# Side-chain swaps in a minibinder against a surface-adhesin protein E-like domain

The target is a surface-adhesin protein E-like domain-containing protein from Gammaproteobacteria.

Target sequence: MKKLLVLLFSLLLSFNSHAEWFRVGESTAGYVAYYEIDTVKEHGGYVYYWVMLDYLIPTEDGDMSASRYLQGECEVGRVKTLSMIFYKQPMGKGESETYNPPPEWDYPAPGSLLGVTTNYVCNYLNQDG

Starting binder: MSEEFDRVVLEMYDLLRNGIMSAEEIVKILESAAESASGEERDFWKAVLSIFKKMVPFLEPVP

The predicted pose of the binder on its target:
């Protein structure tokens, strides 16, 4: 195997990993929520997207942001968390720790950060429908 | 993390999202469990508390 091809492939993956976050809103507690525009996918009647939460103030464990990868069902208004990542810097930067909870359906309140973000993603995909 | 850890974390999250207990009440219970334990048991409860606290902000309301 050519080591150059592996290096070029790795470089391309790194080059394509820059996230573009759309700001969804801010909670009364000061948490700011985003979703990642370029990675929203629709497959099999579900939507798949990253939500980012920026904590403005570090948690007791020193986390400054967190992301959650979600499978959403827009017609029902439910989501399933596929992965969570906690970061030591804002906006998904720095050292991180991953937690993969058991995948169970959640019915977020429409006015919560999760609920509002899911509605934005669902409406984004349906703008041309 | 172990299956037991995941089940406990999910149970705490369910208590919160179903309105059975407040986040503050759950945190106090988890803190008490950690303070009462030692060694690996204390580490377990501290880890549950840590993950729970990180999950709660996603449920915050937007004005």
């Amino acid at each position: 195997m050519k080591k150059l091809l592996v290096l070029l492939f790795s470089l391309l993956l790194s080059f394509n990993s820059h996230a573009e976050w759309f700001r969804v809103g801010e909670s009364t507690a000061g948490y700011v929520a985003y979703y990642e525009i370029d990675t929203v996918k629709e497959h099999g009647g579900y939507v798949y997207y990253w939500v980012m939460l920026d904590y403005l103030i570090p948690t007791e464990d020193g986390d400054m942001s967190a992301s959650r990868y979600l499978q959403g069902e827009c017609e029902v208004g439910r989501v399933k968390t596929l992965s969570m990542i906690f970061y030591k810097q804002p906006m998904g930067k720095g050292e991180s720790e991953t937690y993969n909870p058991p995948p169970e359906w959640d019915y977020p309140a429409p006015g919560s950060l999760l609920g509002v973000t899911t509605n934005y993603v669902c409406n984004y995909l349906n703008q041309d429908g | 993390m172990s299956e037991e850890f995941d089940r406990v974390v999910l149970e705490m999250y369910d208590l919160l999202r179903n309105g059975i207990m407040s986040a503050e009440e759950i945190v106090k219970i988890l803190e008490s469990a950690a303070e009462s334990a030692s060694g690996e048991e204390r580490d377990f409860w501290k880890a549950v508390l840590s993950i729970f606290k990180k999950m709660v902000p996603f449920l915050e309301p937007v004005p």

Every structure and binding outcome here is a prediction from a modeled interface, not a measurement.

## Round 1: proline in place of Phe58, alanine in place of Leu59, lysine in place of Val62

Binder Phe58 nestles among the target's Val51, Leu53, Ala66, Arg68 and Met84, its backbone hydrogen-bonding to target Leu114. Leu59 grazes target Ser112, while Val62 rests on target Leu113 and Val116 and makes a backbone bond to Gly111.

The variant's predicted grip is far looser than before. No reliable pose emerges, plausibly because two hydrophobic anchors go at once.

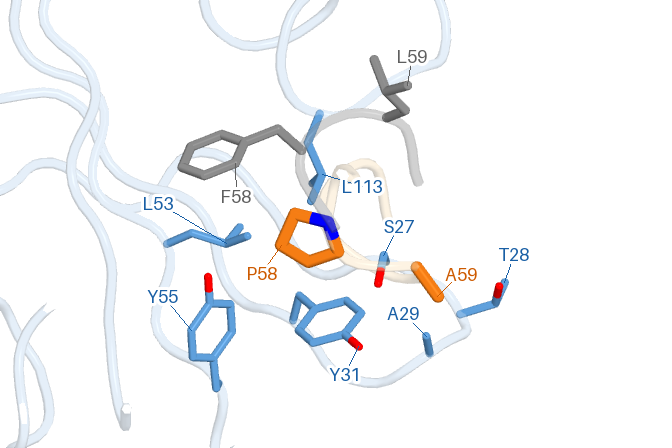
Proline in place of Phe58 and alanine in place of Leu59, overlaid on the parent pose near target Tyr31, Leu53 and Leu113, with old side chains gray, new ones orange and target residues blue. In every panel, a dashed line is a polar contact in that particular model; the text counts only contacts that most of the models share.

## Round 2: alanine in place of Val9, isoleucine in place of Val62

Binder Val9 only brushes target Tyr99, and Val62 sits against target Leu113 and Val116.

All told, the variant is predicted to bind more weakly. Its placement is uncertain; isoleucine may crowd the site, or alanine may loosen the binder's core.

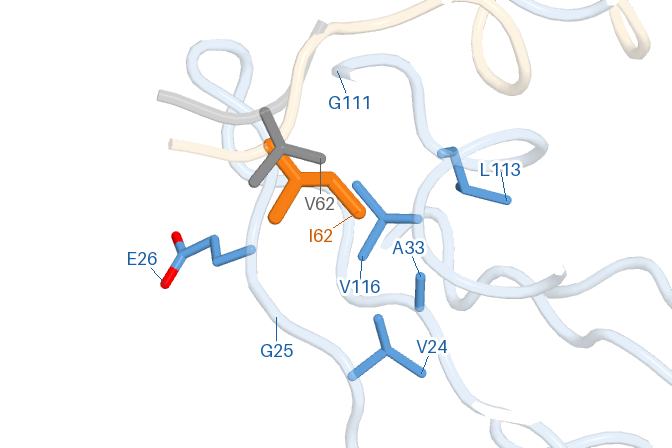
Isoleucine in place of Val62, near target Gly111, Leu113 and Val116.

## Round 3: histidine in place of Arg17, tryptophan in place of Ile51, glycine in place of Glu60

Binder Arg17 salt-bridges target Asp106, and Ile51 leans on target Tyr99. Glu60 lies against target Tyr31, with a backbone bond to Leu113.

These swaps probably impair binding severely. Without a trustworthy pose, lost charge, added bulk and a floppier loop all remain suspects.

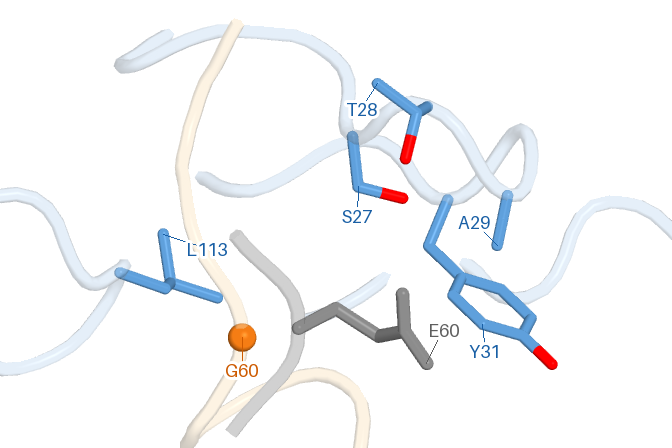
Glycine in place of Glu60, near target Tyr31 and Leu113.

## Round 4: glycine in place of Pro57, leucine in place of Val62

Binder Pro57 rests on target Tyr31 and Tyr55, and Val62 on target Leu113 and Val116.

Logged both swaps. Predicted affinity for the target: worsened. The docking is unresolved, but glycine offers the tyrosines no side chain, and leucine may fit valine's niche poorly.

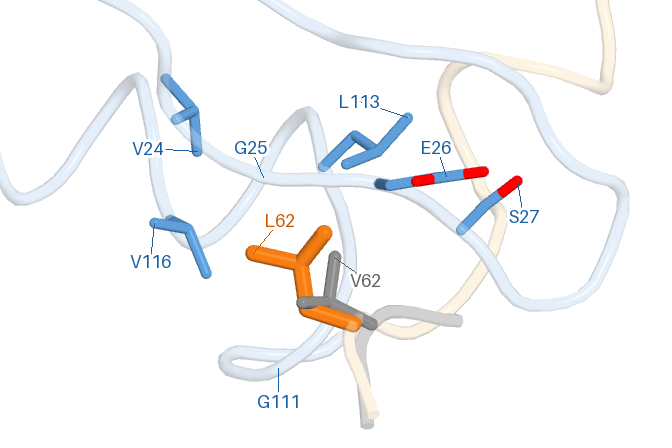
Leucine in place of Val62, near target Leu113 and Val116.

## Round 5: arginine in place of Met55, leucine in place of Pro57

Binder Met55 touches target Met84, and Pro57 meets the target's two tyrosines.

Given these swaps, the variant is expected to roughly equal the parent sequence in binding. Leu57 keeps both tyrosine contacts. Arg55 retains target Met84 and gains a backbone hydrogen bond with target Arg68, but brings like charges together. Binder Lys54 and Arg17 lose some contacts, so gains and losses may cancel. The parent stays.

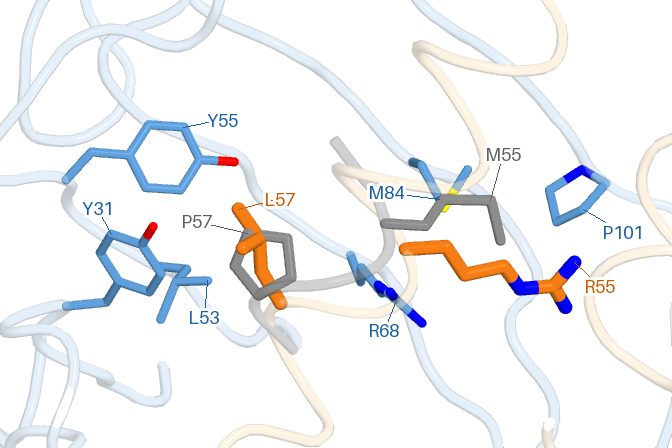
Leucine in place of Pro57 and arginine in place of Met55, near target Tyr31, Tyr55, Arg68 and Met84.

## Round 6: tyrosine in place of Pro61, threonine in place of Val62

Binder Pro61 skims target Ser27, Thr28, Gly111 and Ser112, next to Val62's hydrophobic contacts.

The variant's modeled grip is looser than before, and its pose is doubtful. Threonine puts a hydroxyl into a greasy spot, and removing proline may relax the loop.

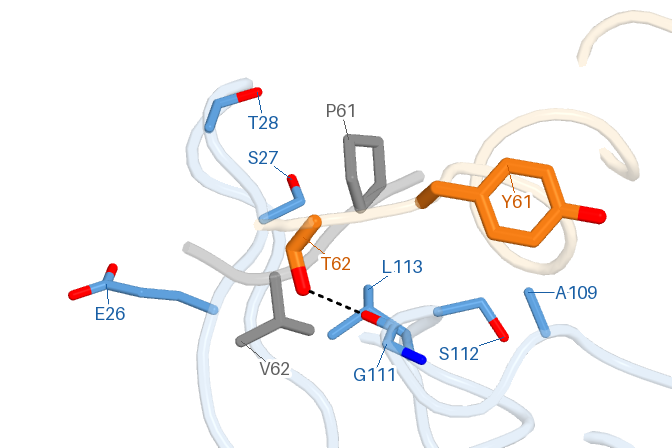
Threonine in place of Val62 and tyrosine in place of Pro61, near target Thr28, Gly111 and Leu113.

## Round 7: alanine in place of Leu59, serine in place of Pro61

Binder Leu59 and Pro61 both make only glancing contacts around target Ser112.

All told, the variant is expected to bind more weakly. It finds no dependable pose, and such light contacts hardly explain the loss. These residues may instead shape the binder's tail.

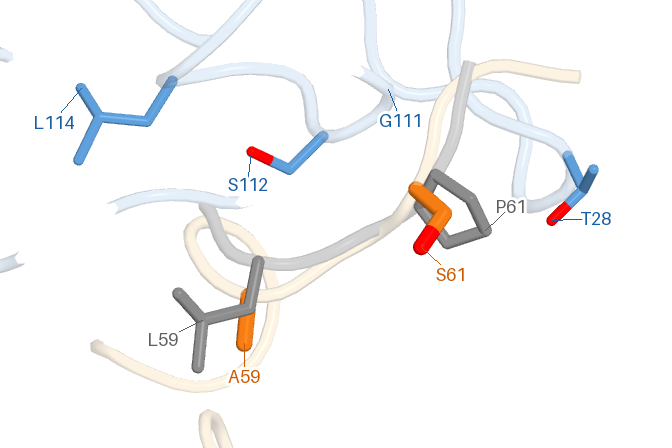
Serine in place of Pro61 and alanine in place of Leu59, near target Thr28, Ser112 and Leu114.

## Round 8: phenylalanine in place of Lys54, lysine in place of Glu60

Binder Lys54 salt-bridges target Asp61 and Asp63, lies along Phe86 and hydrogen-bonds with the Tyr55 backbone. Binder Glu60 touches target Tyr31.

The pair probably impairs binding greatly. No credible complex results. Phenylalanine cannot pair with the aspartates, a likely cost, though the charge reversal at 60 may contribute.

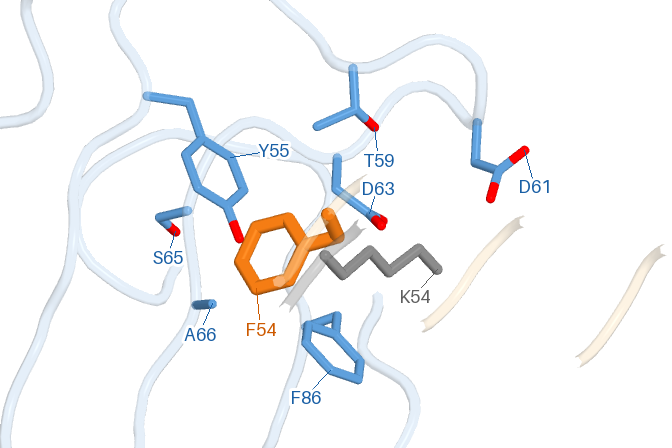
Phenylalanine in place of Lys54, overlaid on the parent pose near target Asp61, Asp63 and Phe86.

## Round 9: glutamate in place of Ile51, tyrosine in place of Glu60

Binder Ile51 contacts target Tyr99, and Glu60 sits by target Tyr31 and Leu113.

Logged both swaps. Computed affinity: much worsened. The pose is unreliable, but Glu51 would add negative charge near an acidic surface, and tyrosine may be too bulky at 60.

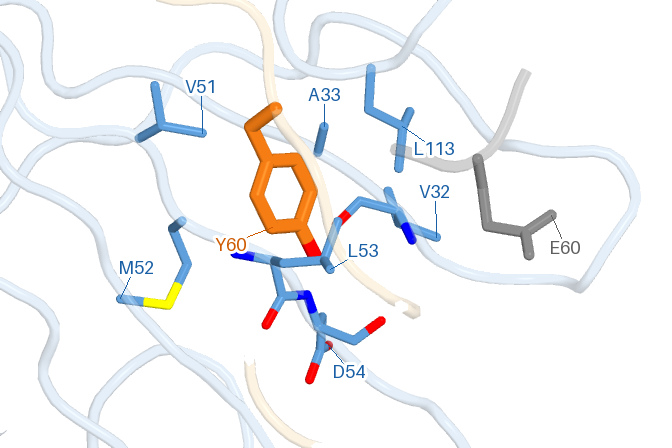
Tyrosine in place of Glu60, overlaid on the parent pose near target Val51, Leu53 and Leu113.

## Round 10: methionine in place of Ser50, glutamine in place of Phe58

Binder Ser50 hydrogen-bonds to target Asp61, and Phe58 fills the pocket around target Val51 and Leu53.

Given these swaps, the variant is expected to fall far short of the parent sequence in binding. It cannot be placed with confidence. A polar amide in a largely hydrophobic pocket is the likelier cause.

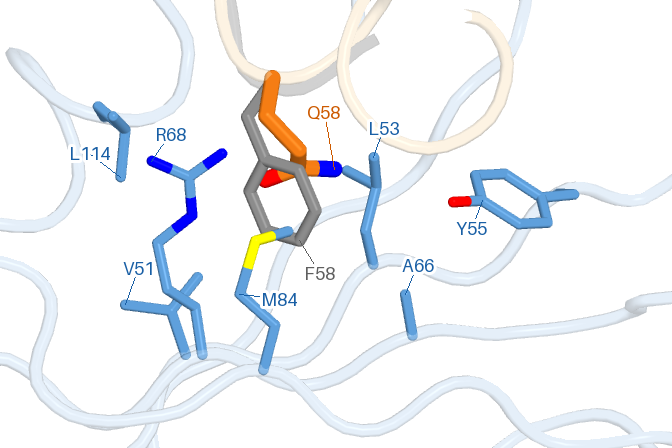
Glutamine in place of Phe58, overlaid on the parent pose near target Val51, Leu53 and Met84.

## Round 11: glutamate in place of Ser50, proline in place of Glu60

Binder Ser50 bonds to target Asp61, and Glu60 pairs its backbone with target Leu113.

The predicted grip is much looser than before, with no settled pose. Glu50 may repel the aspartate, and proline lacks the amide hydrogen that backbone pairing can require.

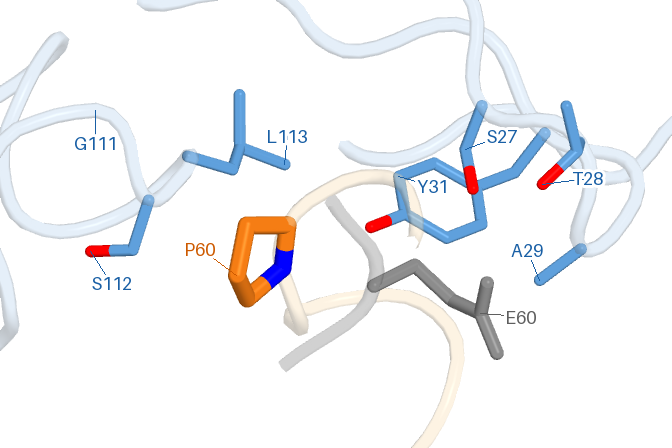
Proline in place of Glu60, near target Tyr31 and Leu113.

## Round 12: alanine in place of Pro57, asparagine in place of Pro63

Binder Pro57 lies against target Tyr31 and Tyr55, and Pro63 against target Ser27 and Thr28.

All told, the variant is predicted to bind more strongly. Both new residues keep those contacts, and Asn63 adds a backbone bond to target Glu26, although binder Lys54 stops packing against target Asp61. Removing the prolines may free the tail to pair with the target's strand and ease the helix at 57. This becomes the parent sequence.

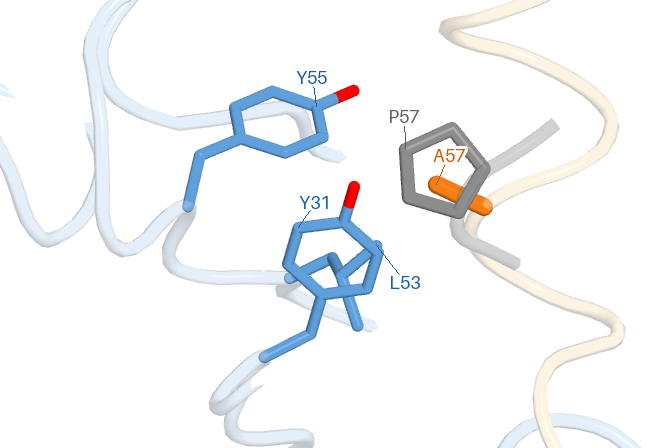
Alanine in place of Pro57, near target Tyr31 and Tyr55.

## Round 13: glycine in place of Ser36, arginine in place of Ile51

Binder Ser36 has no lasting target contact, while Ile51 now touches target Phe86 and Tyr99.

These swaps probably improve binding. Arg51 keeps Phe86 and salt-bridges target Glu97, suggesting that a long, positively tipped chain suits this spot. Gly36 makes no steady contact. Binder Phe58 gains target Ser67, and binder Tyr13 loses its hydrogen bond to target Asp106. Both swaps carry forward.

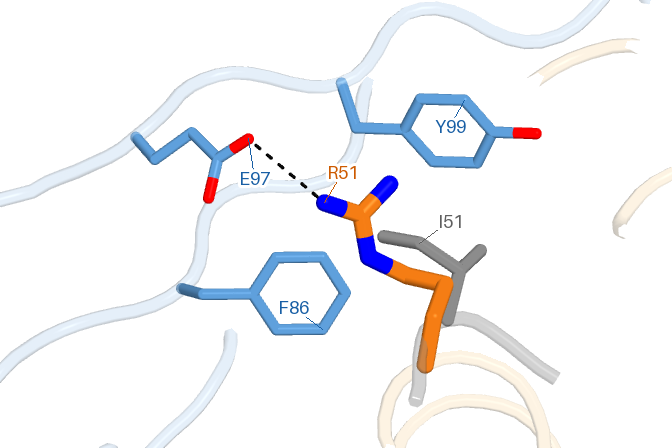
Arginine in place of Ile51, near target Phe86, Glu97 and Tyr99.

## Round 14: glutamate in place of Asp6, glutamine in place of Leu10, arginine in place of Asp14

Binder Asp6 grazes target Tyr99, Leu10 rests on target Pro102, and Asp14 has no steady partner.

Logged all three swaps. Predicted affinity: about maintained. Glu6 settles onto Tyr99, Gln10 keeps Pro102, and Arg14 finds no partner. This edge seems tolerant, and the parent stays.

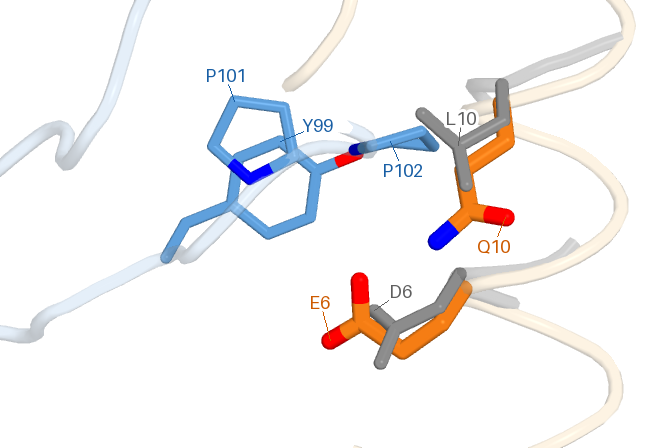
Glutamine in place of Leu10 and glutamate in place of Asp6, near target Tyr99 and Pro102.

## Round 15: asparagine in place of Lys53, threonine in place of Pro61

Binder Lys53 salt-bridges target Glu60, and Pro61 lightly touches the target around Thr28 and Gly111.

Given these swaps, the variant is expected to fall well short of the parent sequence in binding. Asn53 touches target Glu60 without the salt bridge. Thr61 meets target Tyr31 and hydrogen-bonds to Arg68, far from proline's old neighbors, suggesting a shift to a poorer pose.

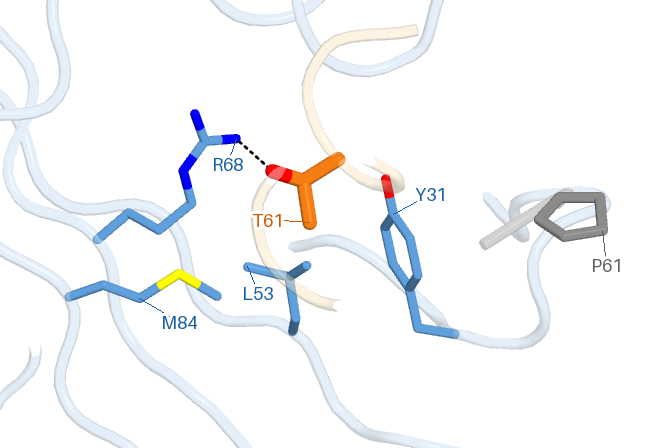
Threonine in place of Pro61, with the old binder overlaid on the new pose near target Tyr31 and Arg68.

## Round 16: arginine in place of Asp14, isoleucine in place of Ser50, alanine in place of Glu60

Binder Asp14 lacks a partner, Ser50 hydrogen-bonds to target Asp61, and Glu60 contacts target Ser27, Tyr31 and Leu113.

The predicted grip is tighter than before. Arg14 and binder Arg17 both gain salt bridges to target Glu104. Ile50 lies against target Glu60 and Asp61, while Ala60 keeps Tyr31 and the Leu113 backbone bond. Binder Phe58 loses target Met84. Shedding two negative charges may suit this acidic target, but Arg14 brought no evident gain in round 14, so no single swap earns the credit. All three carry forward.

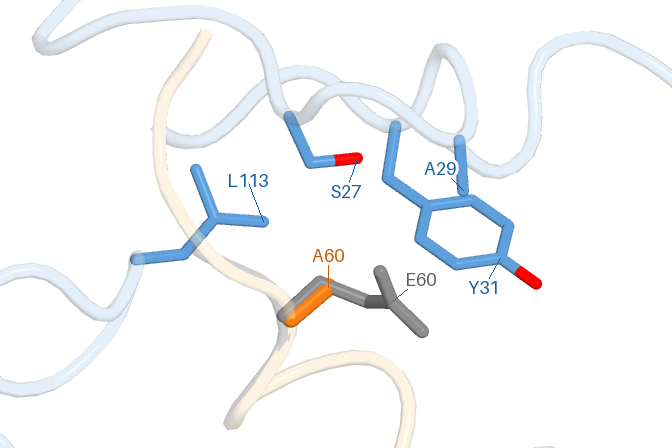
Alanine in place of Glu60, near target Ser27, Tyr31 and Leu113.

## Round 17: glutamate in place of Asp43, phenylalanine in place of Leu59

Binder Asp43 makes no steady contact, and Leu59 now rests on target Leu114.

All told, the variant is predicted to bind much as before. Glu43 stays uninvolved, while Phe59 keeps Leu114 and reaches target Asp106 and Pro108. The added contacts bring no clear benefit, for no obvious reason, and the parent stays.

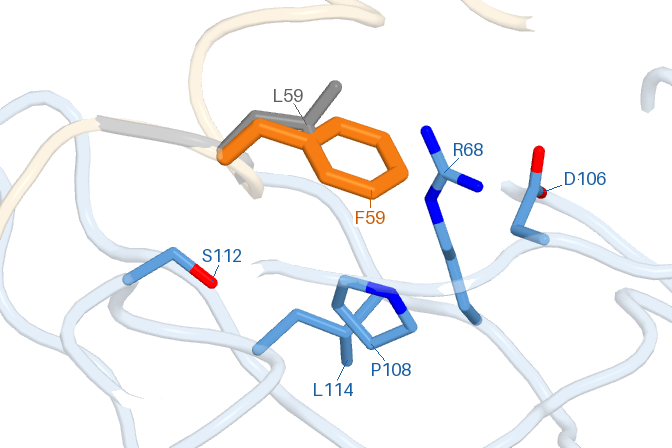
Phenylalanine in place of Leu59, near target Asp106, Pro108 and Leu114.

## The final design and what the predictions favor

The best design comes from round 16 and carries the swaps of rounds 12, 13 and 16. Its interface is confidently modeled, and its predicted binding is far stronger than the starting binder's.

Final binder: MSEEFDRVVLEMYRLLRNGIMSAEEIVKILESAAEGASGEERDFWKAVLIRFKKMVAFLAPVN

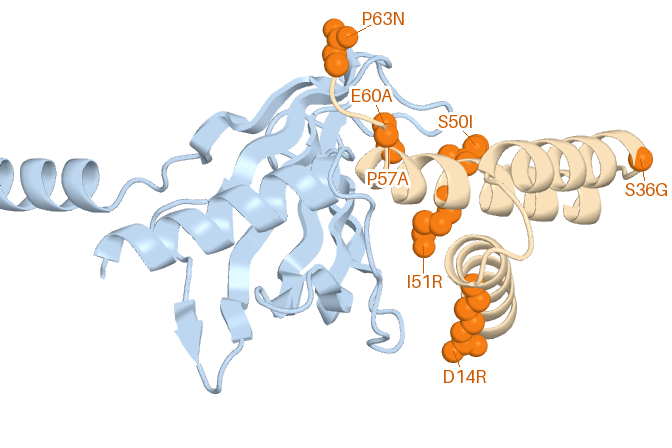
The final complex, with the target pale blue, the binder pale orange and side chains that differ from the start as orange spheres.

Because swaps always come in groups, each preference is an inference. The predictions favor phenylalanine at binder position 58, in the pocket around target Val51, Leu53 and Ala66, and valine at 62, against target Leu113 and Val116. The binder's tail forms backbone bonds to target Leu114, Leu113, Thr28, Gly111 and Glu26, in a design with alanine at 57 and 60, proline at 61 and asparagine at 63.

Around that center, they favor positive side chains facing the target's acids: binder Lys54 to target Asp61 and Asp63, Arg51 to Glu97, Arg14 to Glu104, and Arg17 to Glu104 and Asp106. Isoleucine fits at binder position 50, and positions 6, 10 and 43 appear tolerant.

They disfavor replacing binder Phe58, Val62, Pro61 or Lys54, putting glutamate at 50 or 51, shrinking 59 to alanine, and placing glycine, proline, lysine or tyrosine at 60.